The target is a WYL domain-containing protein from Rhizobium.

Target sequence: MMLGLSLSLTNTALLNHGVHRPAPPVLITQAIQNRCRITCKINGKASVLEPYALYKALDETFLNAVVVYSEKKSLRKFQITKFAVAALSEMVVTNDNFFANWAFDVSSINPEKIIAAIELVAYS

Starting nanobody, numbered sequentially rather than by an antibody scheme: QVQLQESGGGLVQAGDSLRLSCAASGRTSSTYTMGWFRQAPGKEREFVAGIFRSSGITHYADFVKGRFTISRDNVKNTVYLQMNSLKPEDTAVYYCAALDAAVLATNEDFYDYWGQGTQVTVSS

A model of the two together, with the target as the first chain:
Amino acid sequence: MMLGLSLSLTNTALLNHGVHRPAPPVLITQAIQNRCRITCKINGKASVLEPYALYKALDETFLNAVVVYSEKKSLRKFQITKFAVAALSEMVVTNDNFFANWAFDVSSINPEKIIAAIELVAYS
Amino acid sequence: QVQLQESGGGLVQAGDSLRLSCAASGRTSSTYTMGWFRQAPGKEREFVAGIFRSSGITHYADFVKGRFTISRDNVKNTVYLQMNSLKPEDTAVYYCAALDAAVLATNEDFYDYWGQGTQVTVSS
């Protein structure tokens, strides 16, 4: 077996098959850190989210996010929706950036359970 | 299919308390989220409170301001809305709603199942 060719084929296979899609918490963490919108399905409905906080509660993983896709309600209010991550399917992190809303408040989440959250000030 | 039946509505005076109940029947094992909406005459139906059945995580509308508490009894497949310090502006038909996904959305369009509603009237 040619070592160089084997490494090349292995790398291609990892990119196509062996590089498993990152688990949803990893994808969401990247989106939060880069302030990228996420597309997904929620109960079969195509949705676009702006992710704000990913955290654990009772051995489950939850996401607090703003739903950008809506029936174009007349009000563009900052409204957090809470999701069990398991309820989100077909997740794709997009290149569409968002600006974090200044009204975001993470204080209701136990800081020991936070996996990732939007940071509005230079404290990190 | 899931059927929802509200009870506990009535006529009370300002400052009084009421507890609403919503009993779920049918294929209740798939209803991950239950919540309450309300509709006053001439107004759009609005979110009041919601709870994840498995984790007990809750979400409240801003107007609640600590006056209402949602809770659940998973053995009875029932959720409750304890309403304290009632005001005349709380007068509305209160609807129980349920969703087959773990999403605490304030948008009623996400909710698949609805009860018939129970009238709450708060006199001054």

All structures and binding effects here are computed, and only experiments could confirm them.

What would you expect from changing the binder's alanine 105 to glycine, in CDR3?

Result: Expect stronger binding, probably. Either residue only grazes target Thr81, but binder Thr106 gains a hydrogen bond to target Gln79, while binder Leu104 stops packing against target Lys82. Glycine's flexibility may let the loop settle differently. This variant becomes the baseline.

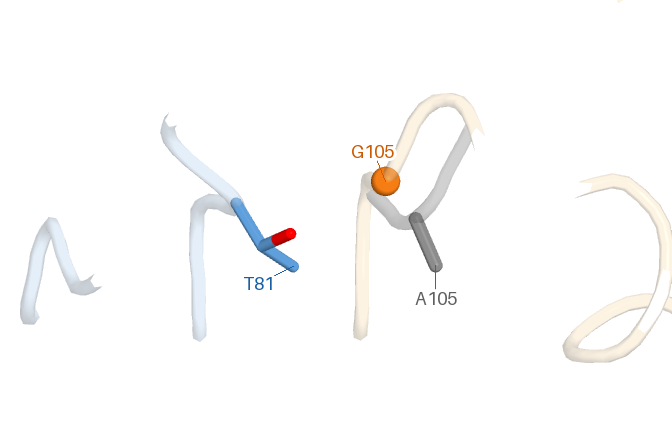
Alanine 105 to glycine beside target Thr81, with the old side chain gray, the new residue orange and the target blue. Here and below, any dashes link polar atoms that lie close in one sampled model; some don't hold up in repeat predictions, and the text doesn't count them.

Is binding enhanced by changing leucine 104 to isoleucine and phenylalanine 110 to tyrosine, both in CDR3?

Result: No, predicted binding is greatly diminished. In the baseline, Leu104 forms a backbone hydrogen bond with target Lys82, and Phe110 rests against target Val67. The variant cannot be placed reliably on the target, so contacts cannot show which replacement is responsible. Neither is kept.

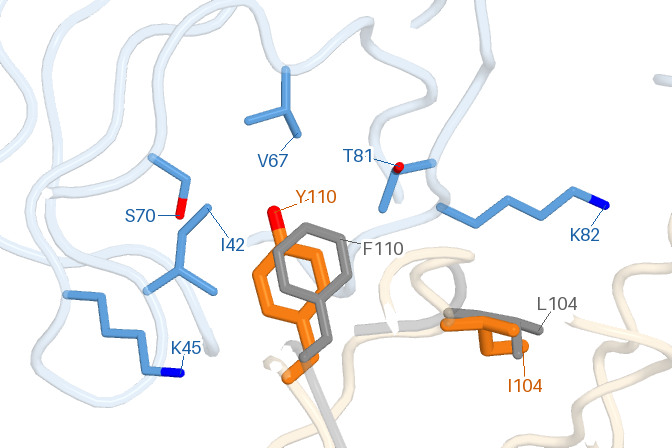
The replacements at 104 and 110, with target Ile42, Val67 and Lys82.

What happens to affinity on changing serine 55 to asparagine in CDR2 and aspartate 109 to serine in CDR3?

Result: Predicted affinity falls. Position 55 leaves target Phe62 to lie against Leu58 and hydrogen-bond with Glu60. Position 109 trades a salt bridge with target Lys73 for a backbone hydrogen bond to Lys45, and binder Phe52 loses contact with target Lys82. The lost charge pair and packing may outweigh the gains. The baseline stays.

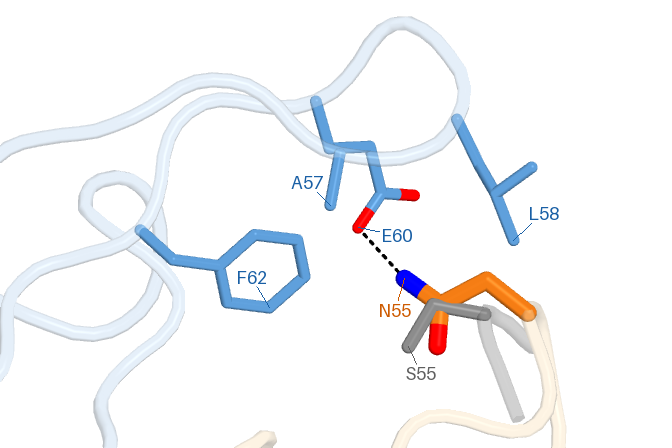
Serine 55 to asparagine, with target Leu58, Glu60 and Phe62.

How would you rate serine 54 to methionine in CDR2 together with alanine 101 to valine in CDR3?

Result: Beneficial to predicted binding, most likely. Ser54 skims target Glu60, whereas Met54 skims Leu58, and either residue at 101 lies against target Asn43. Both replacements add nonpolar surface, but the contacts offer no clear explanation. Both enter the baseline.

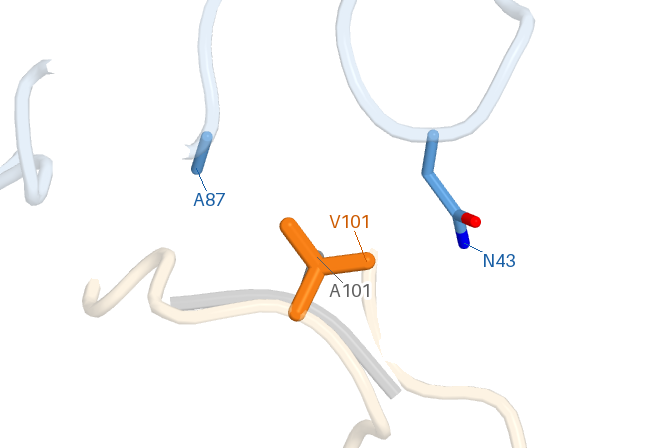
Alanine 101 to valine, with target Asn43 and Ala87.

What would you expect from leucine 99 to valine, valine 101 to alanine and phenylalanine 110 to serine, all in CDR3?

Result: Expect much weaker binding, with no dependable model of the complex. In the baseline, Leu99 brushes target Asn43, Val101 packs against it, and Phe110 covers target Ile42 and Val67. A small polar serine plausibly suits that hydrophobic patch poorly, though its effect is not isolated. The variant is dropped.

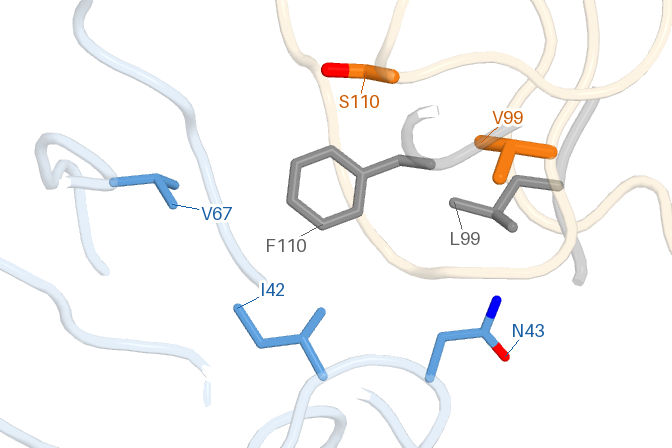
Leucine 99 to valine and phenylalanine 110 to serine, with target Ile42, Asn43 and Val67.

Is binding enhanced by phenylalanine 110 to tyrosine alone?

Result: No, it is predicted to diminish. Phe110 packs against target Ile42 and Val67, whereas Tyr110 only grazes Val67 and Thr81. In this version of the loop, the ring apparently cannot stay seated while carrying a hydroxyl, which needs room and a polar partner. The baseline is unchanged.

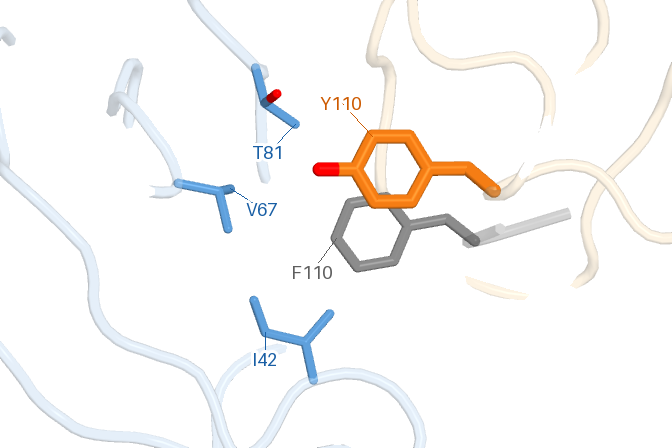
Phenylalanine 110 to tyrosine, with target Ile42, Val67 and Thr81.

What happens to affinity on changing phenylalanine 110 to valine?

Result: Computed affinity falls sharply. Valine is hydrophobic but seems too short to reach target Ile42 and Val67, and it makes no lasting contact. Hydrogen bonds from binder His59 to target Ile80 and from binder Asp109 to target Lys45 also disappear, suggesting that the ring steadies the wider interface. Valine is not kept.

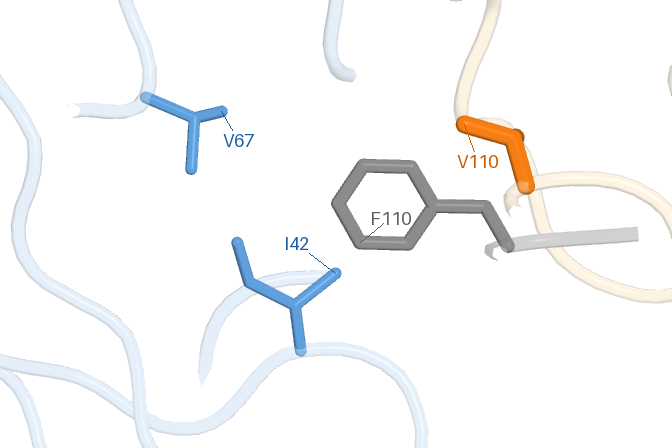
Phenylalanine 110 to valine, with target Ile42 and Val67.

How would you rate leucine 104 to isoleucine, threonine 106 to proline and phenylalanine 110 to tyrosine together in CDR3?

Result: Beneficial, by prediction. Ile104 keeps the backbone bond with target Lys82, and Pro106 presses against target Gln79, which Thr106 only brushed. Tyr110 packs against target Ile42 and Lys45, hydrogen-bonds to Ser47 and makes a backbone hydrogen bond to Asn43. Binder His59 gains packing against target Ile80, although binder Phe52 loses target Phe83 and binder Asp109 loses its bond to Lys45.

Tyrosine fared poorly before, both alone and with Ile104. Proline restricts the backbone and may shape the loop so that tyrosine fits, but no variant tests it alone. All three replacements join the baseline.

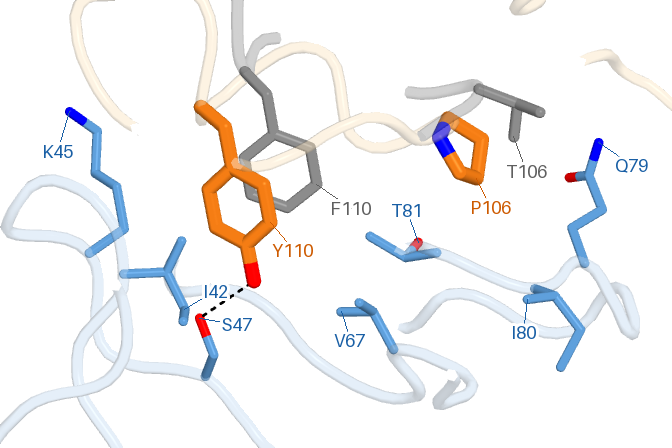
Threonine 106 to proline and phenylalanine 110 to tyrosine, with target Ile42, Lys45, Ser47 and Gln79.

What would you expect from phenylalanine 52 to tryptophan in CDR2, with valine 103 to tryptophan and proline 106 to leucine in CDR3?

Result: Expect far weaker binding. The baseline residues sit against target Phe62, Phe83 and Gln79, respectively, while the variant finds no convincing bound arrangement. Two bulky tryptophans may crowd the interface, and losing proline may loosen the loop. The baseline stands.

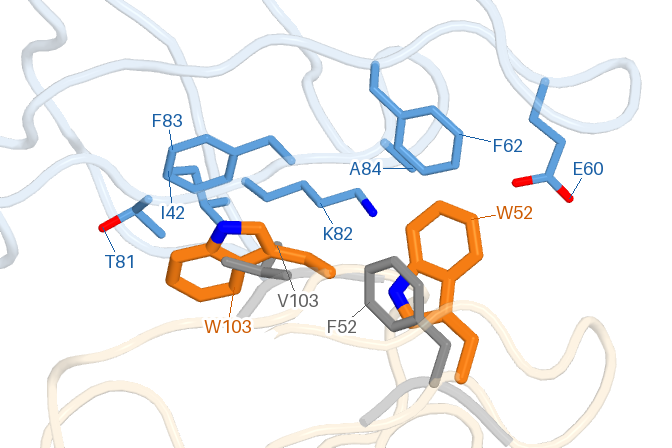
Tryptophan replacements at 52 and 103, with target Phe62, Lys82 and Phe83.

Is binding enhanced by phenylalanine 52 to leucine with isoleucine 104 to alanine?

Result: No, modelled binding is greatly diminished, and the variant's placement is uncertain. In the baseline, Phe52 contacts target Phe62 and Ile104 pairs its backbone with target Lys82. Alanine could make that same bond, so the contacts leave the loss unexplained, though a larger side chain at 104 may support the loop. The pair is set aside.

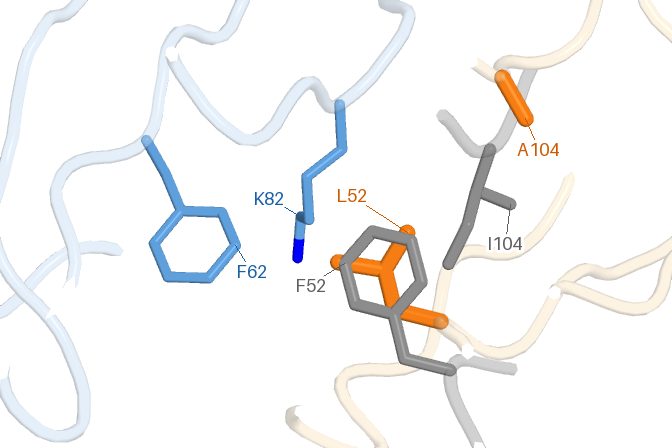
Phenylalanine 52 to leucine and isoleucine 104 to alanine, overlaid on the baseline's pose with target Phe62 and Lys82.

What happens to affinity on changing leucine 99 to tryptophan in CDR3?

Result: Predicted affinity falls. Trp99 packs against target Asn43, which leucine hardly reached, and binder Phe52 and Ile57 gain contacts with target Phe83 and Ala57. However, binder Tyr110 loses its packing against target Ile42 and its bond to Asn43, and binder Asn107 loses a hydrogen bond to target Ser70. The added bulk seems to displace more valuable contacts, and Leu99 stays.

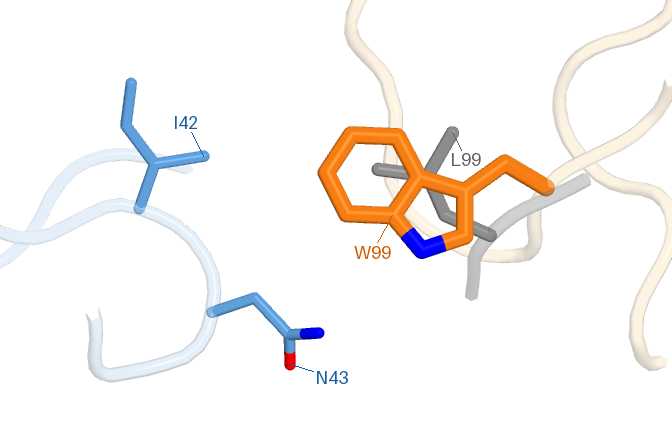
Leucine 99 to tryptophan, with target Ile42 and Asn43.

How would you rate phenylalanine 52 to leucine with valine 101 to alanine?

Result: Most likely beneficial to modelled binding. The smaller residues keep their respective target partners, Phe62 and Asn43. Binder Tyr110 now reaches target Phe83, while target Lys45 gains a backbone hydrogen bond with binder Asp109 and a salt bridge with binder Asp112. Less bulk may let the loops sit closer. Leu52 is tolerated here, which points toward Ala104 as the trouble in its earlier pairing. Both replacements enter the baseline.

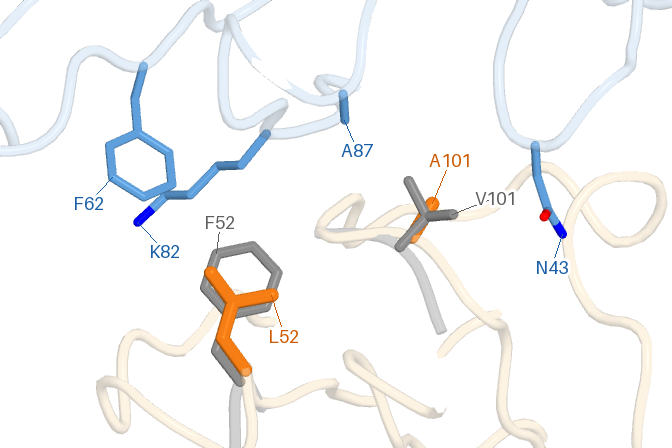
Phenylalanine 52 to leucine and valine 101 to alanine, with target Asn43 and Phe62.

What would you expect from serine 55 to isoleucine in CDR2 and aspartate 112 to glutamine in CDR3?

Result: Expect roughly unchanged binding. Ile55 packs against target Phe62, whereas serine only skimmed Leu58. Neutral Gln112 gives up the salt bridge with target Lys45 and the hydrogen bond to Asn43. Binder Asp100 gains a backbone bond to Asn43, but binder Ala101, Asp109 and Tyr110 each lose a contact. Gains and losses may cancel, and the baseline is retained.

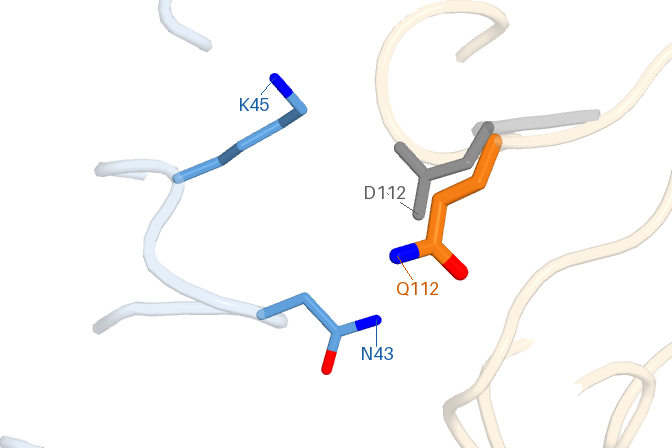
Aspartate 112 to glutamine, with target Asn43 and Lys45.

Is binding enhanced by tyrosine 110 to proline?

Result: No, predicted binding drops steeply, and no reliable complex emerges. Tyr110 touches target Ile42, Lys45, Val67 and Phe83 and bonds to Asn43 and Ser47. Proline lacks the aromatic ring, the hydroxyl and a backbone amide hydrogen, so it probably cannot reproduce that network. Tyrosine stays.

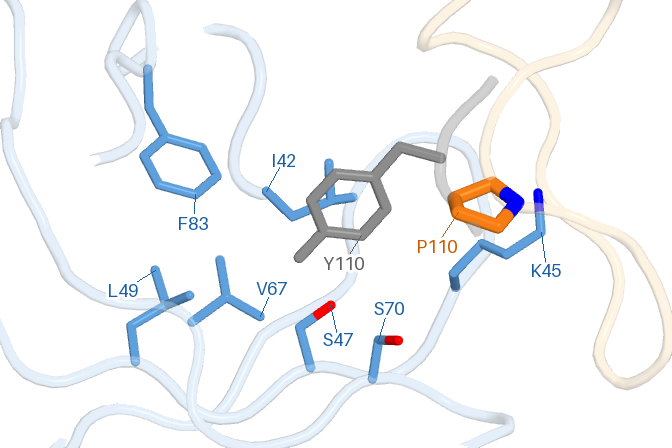
Tyrosine 110 to proline, overlaid on the baseline's pose with target Ile42, Lys45, Ser47, Val67 and Phe83.

What happens to affinity on changing valine 103 to glutamine and proline 106 to threonine?

Result: Computed affinity falls a long way, with no trustworthy placement on the target. In the baseline, Val103 nestles against target Ile42 and Phe83, and Pro106 against Gln79. Polar glutamine may suit the hydrophobic site poorly, and threonine may relax the loop that positions Tyr110, but these effects cannot be separated. Neither replacement is kept.

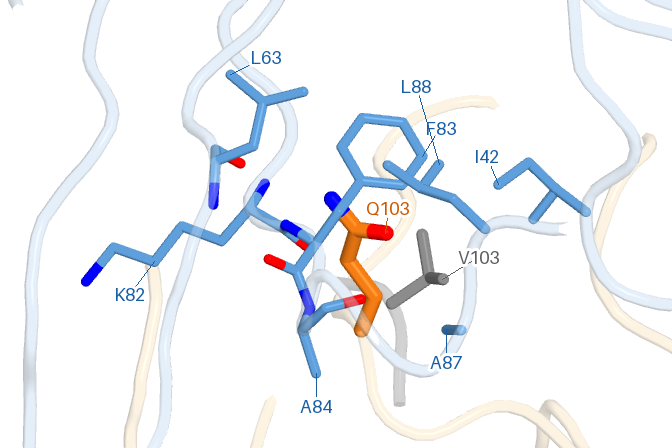
Valine 103 to glutamine, overlaid on the baseline's pose with target Ile42 and Phe83.

The best design overall carries Leu52, Met54, Ile104, Gly105, Pro106 and Tyr110, with position 101 back at alanine. It is predicted to bind far better than the starting nanobody.

Final sequence: QVQLQESGGGLVQAGDSLRLSCAASGRTSSTYTMGWFRQAPGKEREFVAGILRMSGITHYADFVKGRFTISRDNVKNTVYLQMNSLKPEDTAVYYCAALDAAVIGPNEDYYDYWGQGTQVTVSS

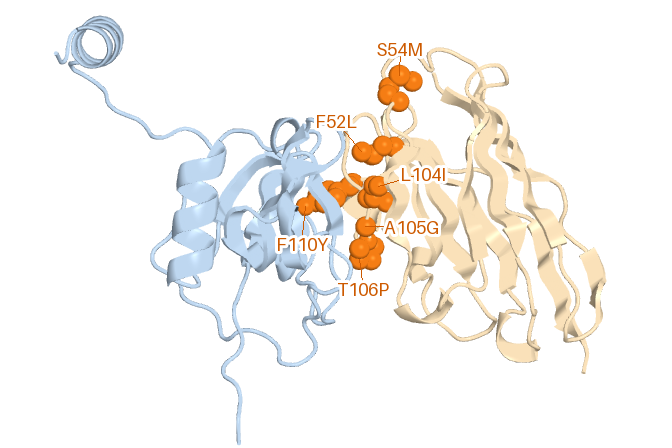
The final complex, with the target pale blue, the binder pale orange and the side chains that differ from the start as orange spheres.

The predictions favor a binder that covers the target's Ile42, Val67 and Phe83 with a compact hydrophobic residue at 103 and an aromatic ring at 110. Tyrosine there adds a hydrogen bond to target Ser47, but is favored only in variants that also carry Ile104 and Pro106. Glycine suits 105, and the backbone at 102 and 104 pairs with target Ala84 and Lys82. In CDR2, hydrophobic Leu52 and Ile57 cover target Phe62, while Thr58 and His59 engage target Lys82 and Ile80. The binder's polar Asn107, Asp109 and Asp112 supply partners for target Ser70, Lys45 and Asn43.

The predictions disfavor nonaromatic residues at 110 and tryptophan at 99. Less certainly, because the replacements came in combination, they also disfavor tryptophan at 52, bulky or polar residues at 103, alanine at 104 and loss of the charge at 109.